Recognition of a bacterial STAS domain-containing protein by a minibinder

A phenylalanine, the only aromatic residue in the site, lies in a loop on the surface of a bacterial STAS domain-containing protein. Nearby, a helical stretch presents cysteine, methionine, alanine and isoleucine, and charged side chains border these nonpolar ones. This surface was the target of an 87-residue helical minibinder.

Target sequence: MLKITTHADLERVTLELEGRVTGPWVEELKACWQRAASGNQQVGVILKEVTFVDEAGRKLLADMYRQRVTLAGAGCMTKAIIEEIIRGENLWRHISKK

Starting binder: SLEEEVEEVLEEMSDEELRQFASVLFLLLGDPERVDELEEMSTEDLVDLAMELVRRFRAMDPERAREFLRDFIAESRYRQRERRRRQ

Structure prediction before any mutation:
């Protein structure tokens, strides 16, 4: 189960995540992101209490990062998840550099 | 030793906490697909697997492993002490 809490103002939309980013919850997160991105606000994601991210969840978070969504979290395990996503995207960018 | 400290922390964890830790280690080792293996495991098997994954991570990236594991130990000990104080 994944709990998604949305905080929005005129400049920013923040999605707070708690639980597991797996299965049908990946599609729910994608839908929340699409709604958040429909405006002109900056989008951010806070992995507040994320305990597990499956491959589809990681790919979605990586896609969001590529599209300038900020990713943040506290605690060593959440930071490790975020670092692996960022590392994978930076490595791809380096290899694809023209 | 670092591994003895990790094992001490793991032995006070719930199965859910152990699965969480092991799933993060699978991600760090590049094997995120193997997390399905965790659902069927006993507590003893979870601790044994987690320690194997710790050793693999240390062998793969010693500096990163030291930083991660020190932070993990410190954070886990704090949570465990807070649980004991509130009981």
């Amino acid at each position: 189960m994944l709990k998604i809490t949305t905080h929005a103002d005129l400049e920013r939309v923040t999605l707070e995540l708690e639980g597991r980013v797996t299965g049908p919850w990946v599609e729910e997160l994608k839908a929340c992101w699409q709604r958040a991105a429909s405006g002109n606000q900056q989008v951010g994601v806070i992995l507040k209490e994320v305990t597990f991210v499956d491959e589809a969840g990681r790919k979605l978070l990586a896609d969001m990062y590529r599209q300038r969504v900020t990713l943040a979290g506290a605690g060593c395990m959440t930071k490790a998840i975020i670092e692996e996503i960022i590392r994978g995207e930076n490595l791809w960018r380096h290899i694809s550099k023209k | 030793s670092l591994e003895e400290e990790v094992e001490e922390v793991l032995e006070e964890m719930s199965d859910e906490e152990l699965r969480q830790f092991a799933s993060v280690l699978f991600l760090l080792l590049g094997d995120p697909e193997r997390v399905d293996e965790l659902e069927e495991m006993s507590t003893e098997d979870l601790v044994d697997l987690a320690m194997e994954l710790v050793r693999r991570f240390r062998a793969m990236d010693p500096e990163r492993a030291r930083e991660f594991l020190r932070d993990f130990i410190a954070e886990s000990r704090y949570r465990q002490r807070e649980r004991r104080r509130r009981q």

All structures and binding outcomes described here were predicted by computer, and none was measured. Each round edited the current lead, initially the starting binder, and was judged against it.

With L27F installed in its second helix, the binder was predicted to be equivalent to the current lead. The leucine had rested on target I81 and E84, and the phenylalanine kept these while reaching R58 and I85. Binder R64 gained contact with target R87 but lost its salt bridge to E83. The wider reach brought no net benefit, and leucine stayed.

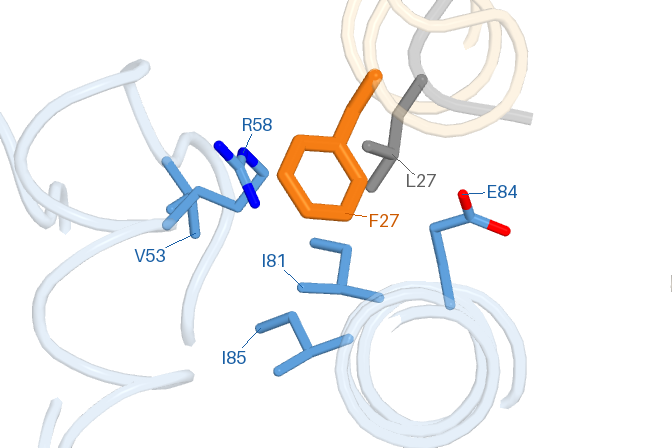
Binder edit L27F near target R58, I81, E84 and I85, with the old side chain gray, the new one orange and target residues blue. Dashes in these pictures mark polar contacts in a single prediction; only those that persist from model to model count as bonds in the text.

With F68L/F72A, both in the fifth helix, the predicted affinity for the target fell. Leucine at 68 still met target C76, M77 and A80, but alanine at 72 only grazed C76, which the phenylalanine had covered. Binder L28 also lost target A80, and binder R64 lost E83. Thinner packing around C76 was a plausible cause, though neither edit could be blamed alone. Both were dropped.

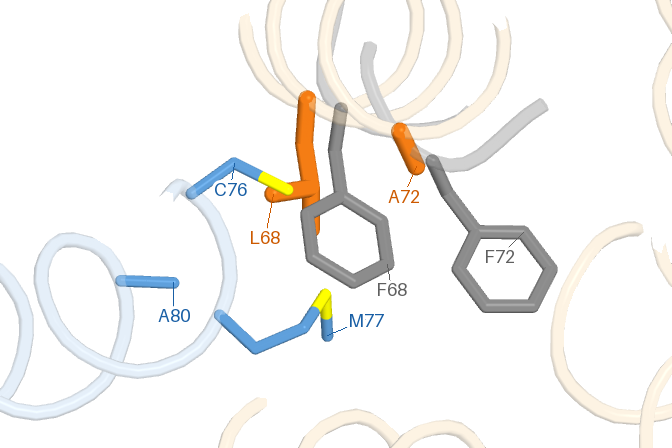
Binder edits F68L/F72A beside target C76, M77 and A80.

Between the current lead and the L28F variant, the prediction favored neither. Leucine and phenylalanine at this second-helix position both lay against target A80 and E84. New contacts appeared elsewhere, including a salt bridge from binder E39 to target R20 and packing of binder F72 on target M77, but gave no clear advantage. The lead was unchanged.

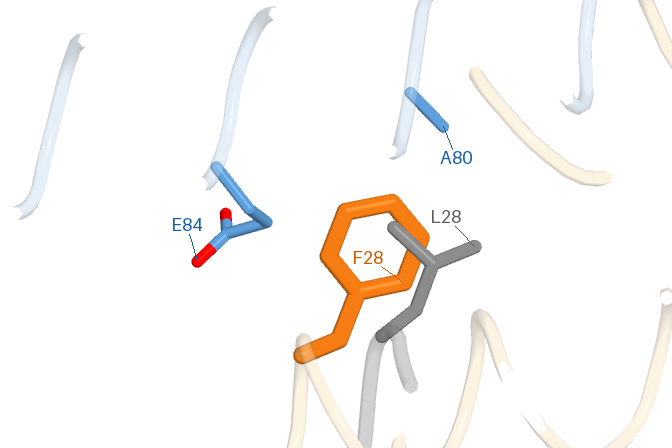
Binder edit L28F beside target A80 and E84.

When L28Q was made at the same position, predicted binding went down. Glutamine made only glancing contact with target A80 and E84, and the bridge from binder R64 to target E83 disappeared. An alanine methyl and the carbon stem of a glutamate offer a largely nonpolar surface, which probably suited leucine or phenylalanine better than an amide. The edit was discarded.

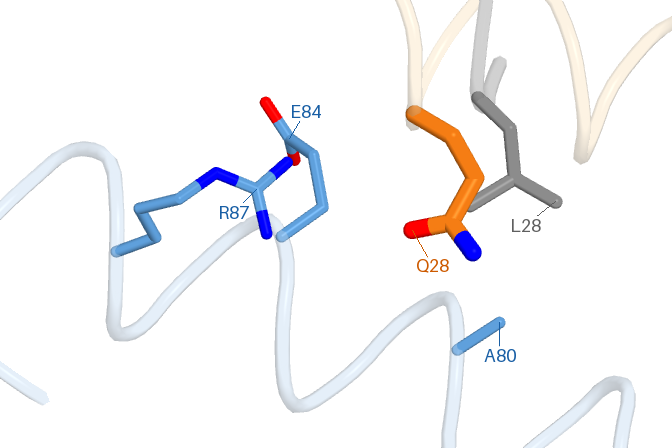
Binder edit L28Q near target A80, E84 and R87.

With L27A/F72L installed, the binder was predicted to be far inferior, and it could not be placed on the target reliably. The pair shortened the side chain that had covered target I81 and E84 and removed a ring from target C76. Losing nonpolar bulk on both contacting helices may have left too little to hold the orientation. The individual costs were unresolved, and neither edit was kept.

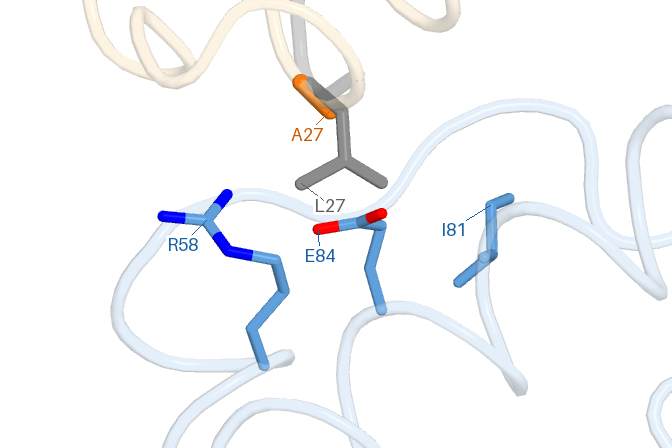
Binder edit L27A near target R58, I81 and E84, with the variant laid onto the earlier design's pose.

With Q20M/D71Q, the computed affinity rose. In the second helix, the glutamine at 20 had packed on target T51 alone, whereas methionine also reached F52 and M77. In the fifth helix, position 71 merely brushed target C76 before and after. A flexible, nonpolar chain spanning the target's loop and helix offered the likelier explanation, although removal of the aspartate's charge could also have contributed. The double variant became the current lead.

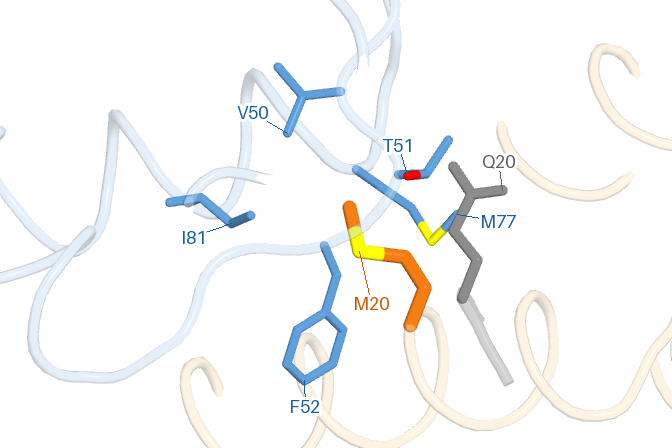
Binder edit Q20M among target T51, F52, M77 and I81.

Of the current lead and the S23W/F68L variant, the lead was by far the better predicted binder. The variant had no dependable bound arrangement to inspect. The small serine at 23, in the second helix, had sat against target F52, where tryptophan may have been too bulky, while F68L again took a ring away from target C76, M77 and A80. Either change or both could have been responsible, and both were rejected.

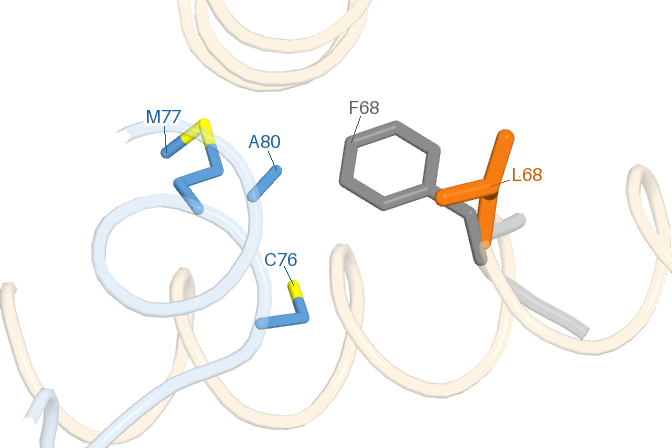
Binder edit F68L near target C76, M77 and A80, with the variant laid onto the earlier design's pose.

When L27G/R64I was made, predicted binding dropped sharply. Glycine gave up the leucine's packing on target R58, and its backbone formed a hydrogen bond to R87. Isoleucine at 64, in the fifth helix, lost the arginine's salt bridges to target E83 and E84, a loss that relief from the like-charged R87 apparently did not offset. Binder L28 came away from target E84, and binder F68 from M77 and A80. Together with fresh contacts from binder M20 and S23, this suggested a shifted binder. The pair was not retained.

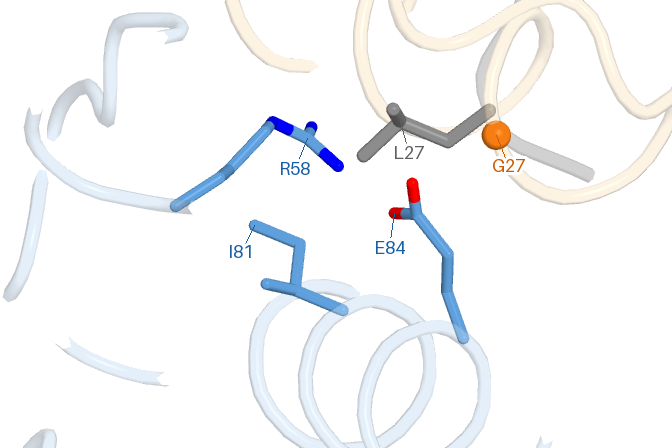
Binder edit L27G near target R58, I81 and E84.

With Q80R installed in the fifth helix, the binder was expected to match the current lead. Neither side chain made lasting contact with the target, so the added charge had no evident partner there. Elsewhere, binder V35 gained target F52 as binder M20 lost it, and binder E39 paired with target R20. Glutamine remained.

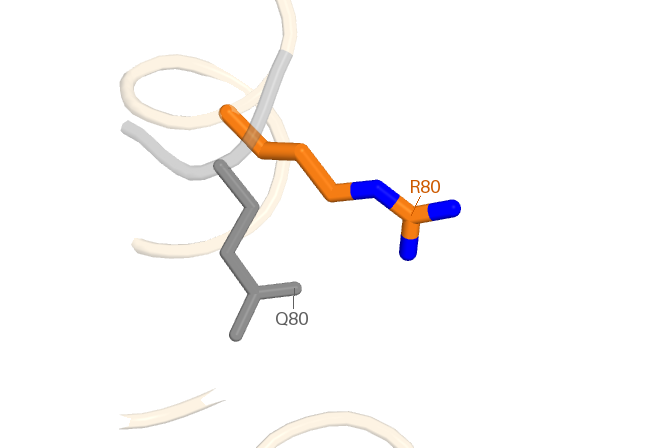
Binder edit Q80R, with no target residue close enough to be drawn.

With L28F, now made alongside M20 and Q71, the predicted affinity increased. The ring occupied the same patch as the leucine, on target A80 and E84. The gains lay elsewhere: binder E16 met target T51, binder M20 reached I81, and binder V35 settled on F52. The larger side chain may have seated the second helix in a way that paid off only in this background, since the same edit had earlier been neutral. This variant became the current lead.

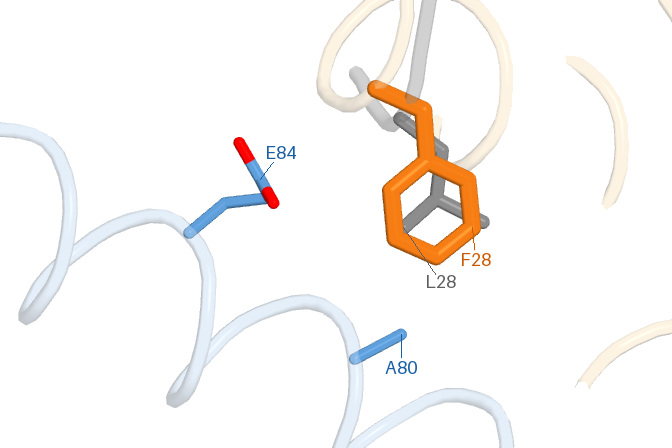
Binder edit L28F against target A80 and E84.

Comparing the current lead with the M20I variant, the prediction strongly favored the lead. Methionine had stretched across target T51, F52, M77 and I81, and with isoleucine no trustworthy complex emerged. Both residues are nonpolar, so shape was the probable difference: isoleucine is shorter and branches next to the backbone. Methionine stayed.

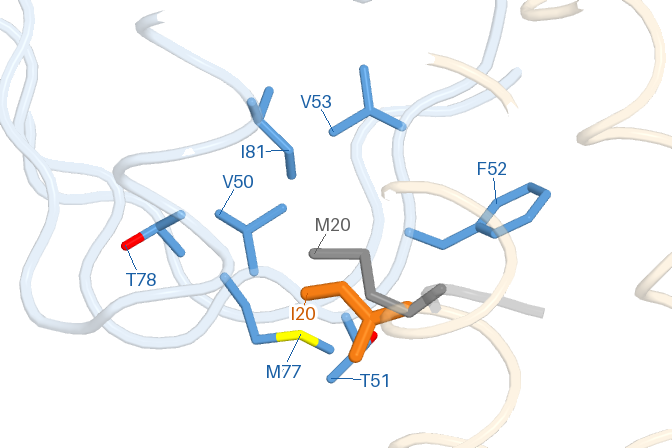
Binder edit M20I among target T51, F52, M77 and I81.

When F21L was made in the second helix, predicted binding held steady. Leucine packed on target M77 as the phenylalanine had, although binder F72 lost touch with target C76. Nonpolar contact with M77 seemed to suffice here without a ring. The lead kept F21.

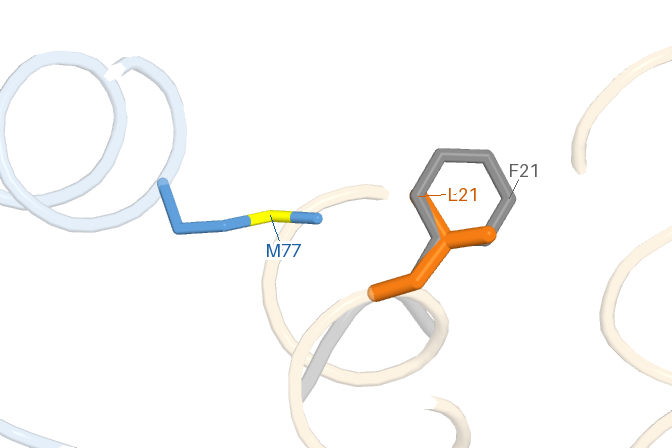
Binder edit F21L beside target M77.

With Q71S installed, the binder was predicted to be on a par with the current lead. The glutamine had by now come to rest on target C76, and the shorter serine scarcely reached it. That contact apparently contributed little, and the edit was not adopted.

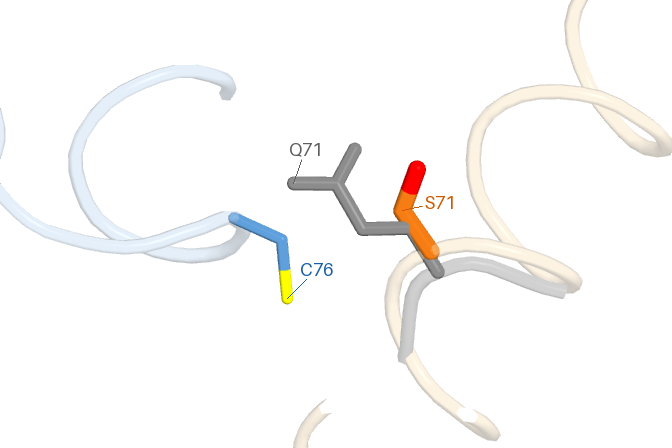
Binder edit Q71S beside target C76.

With L38I, in the third helix, the computed affinity stayed where it was. Neither isomer held a persistent contact with the target, so moving the branch point had little at the interface to disturb. Leucine was retained.

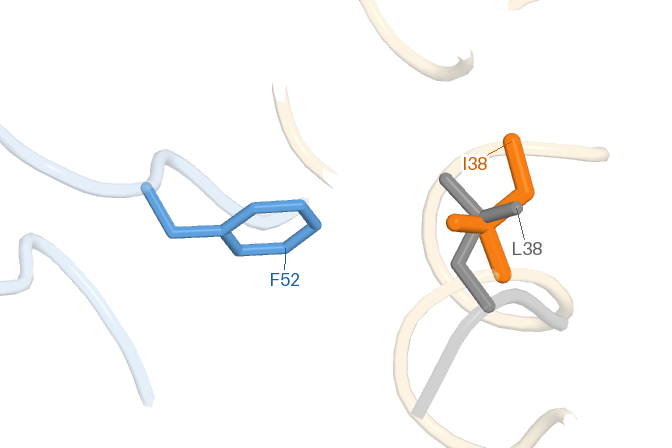
Binder edit L38I near target F52.

Of the current lead and the M20V/S23Y variant, the better predicted binder was the lead. Valine kept target T51 and M77 but fell short of F52 and I81. Tyrosine went beyond the serine's contact with target F52, adding T51, I81 and a hydrogen bond to the V53 backbone. Meanwhile, binder E16 lost target T51 and its salt bridge to R20, and binder V24 lost I81. As with M20I, a short, branched residue at 20 may have been costly, but the tyrosine could also have displaced its neighbors. Both edits were set aside.

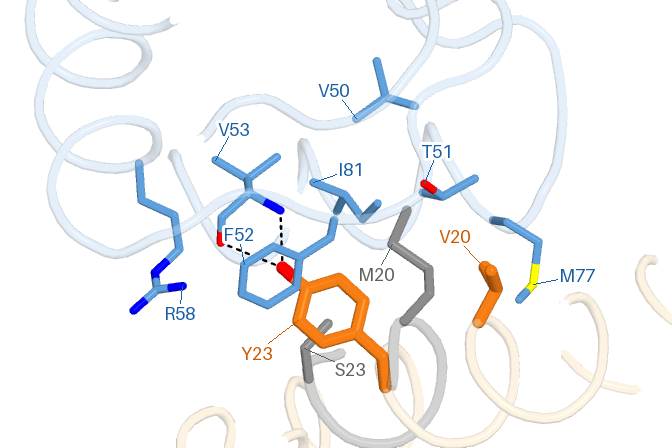
Binder edits M20V/S23Y among target T51, F52, V53, M77 and I81.

When V47F was made in the fourth helix, predicted binding went up. Neither valine nor phenylalanine steadily touched the target, so direct contact did not explain the gain. Binder L38 moved onto target F52 while binder M20 left it, hinting that the larger residue altered packing within the binder. The variant became the current lead.

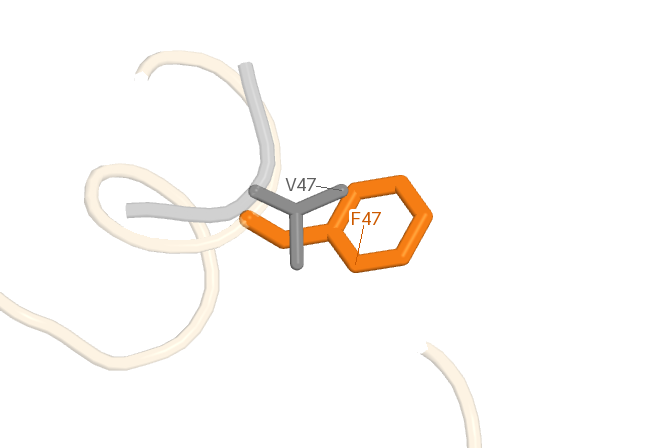
Binder edit V47F, with no target residue close enough to be drawn.

With Q71G installed, the binder was predicted to be equivalent to the current lead. Glycine abandoned the contact with target C76. Binder F68 traded target C76 for M77, and binder M20 regained F52. As with serine, the result suggested that little depended on the side chain at 71. Glutamine was kept.

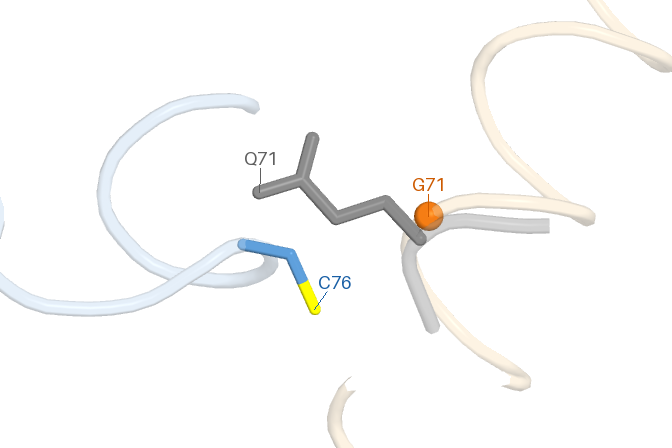
Binder edit Q71G near target C76.

The best design overall carried Q20M/L28F/V47F/D71Q. It was predicted to bind far better than the starting binder, and its interface was modelled with confidence.

Final binder: SLEEEVEEVLEEMSDEELRMFASVLFLFLGDPERVDELEEMSTEDLFDLAMELVRRFRAMDPERAREFLRQFIAESRYRQRERRRRQ

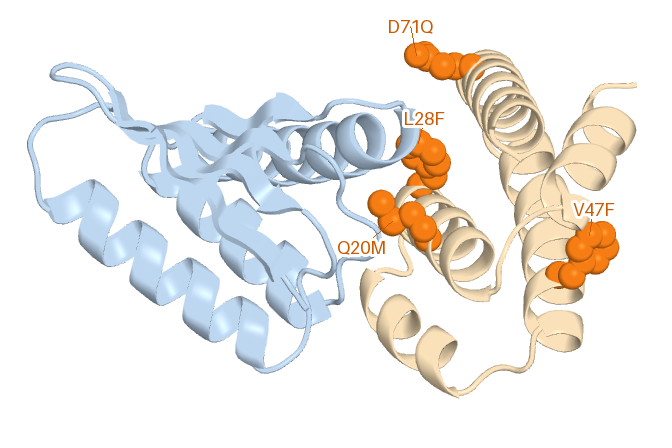
The whole final complex, with the target pale blue, the binder pale orange and the side chains that differ from the start as orange spheres.

For this target, the predictions favored broad nonpolar coverage from the F52 loop to the helical surface formed by C76, M77, A80 and I81. At binder position 20 they favored a long, unbranched methionine, which in the final design lay on target T51, M77 and I81. Binder positions 21 and 27 accepted leucine or phenylalanine, with V24 packing between them on target M77 and I81. Position 28 preferred a nonpolar side chain over target A80 and E84, with phenylalanine ahead in the later background. Target F52 was enclosed by binder R19, S23, V35 and L38, and away from the interface the predictions favored phenylalanine at binder position 47.

Around target C76, the best design kept binder F68 and F72, along with a hydrogen bond from binder E75 to the target backbone. At the rim, binder R64 paired with target E84, and binder E16 and E39 with target R20. The edits tried at binder positions 38 and 80, and the shortening of Q71, made little predicted difference. The predictions disfavored isoleucine at 20 and glutamine at 28. They also disfavored variants with valine at 20, a large aromatic at 23, smaller residues at 27, 68 or 72, or no arginine at 64, although these changes were tested only in pairs and their separate costs remained uncertain.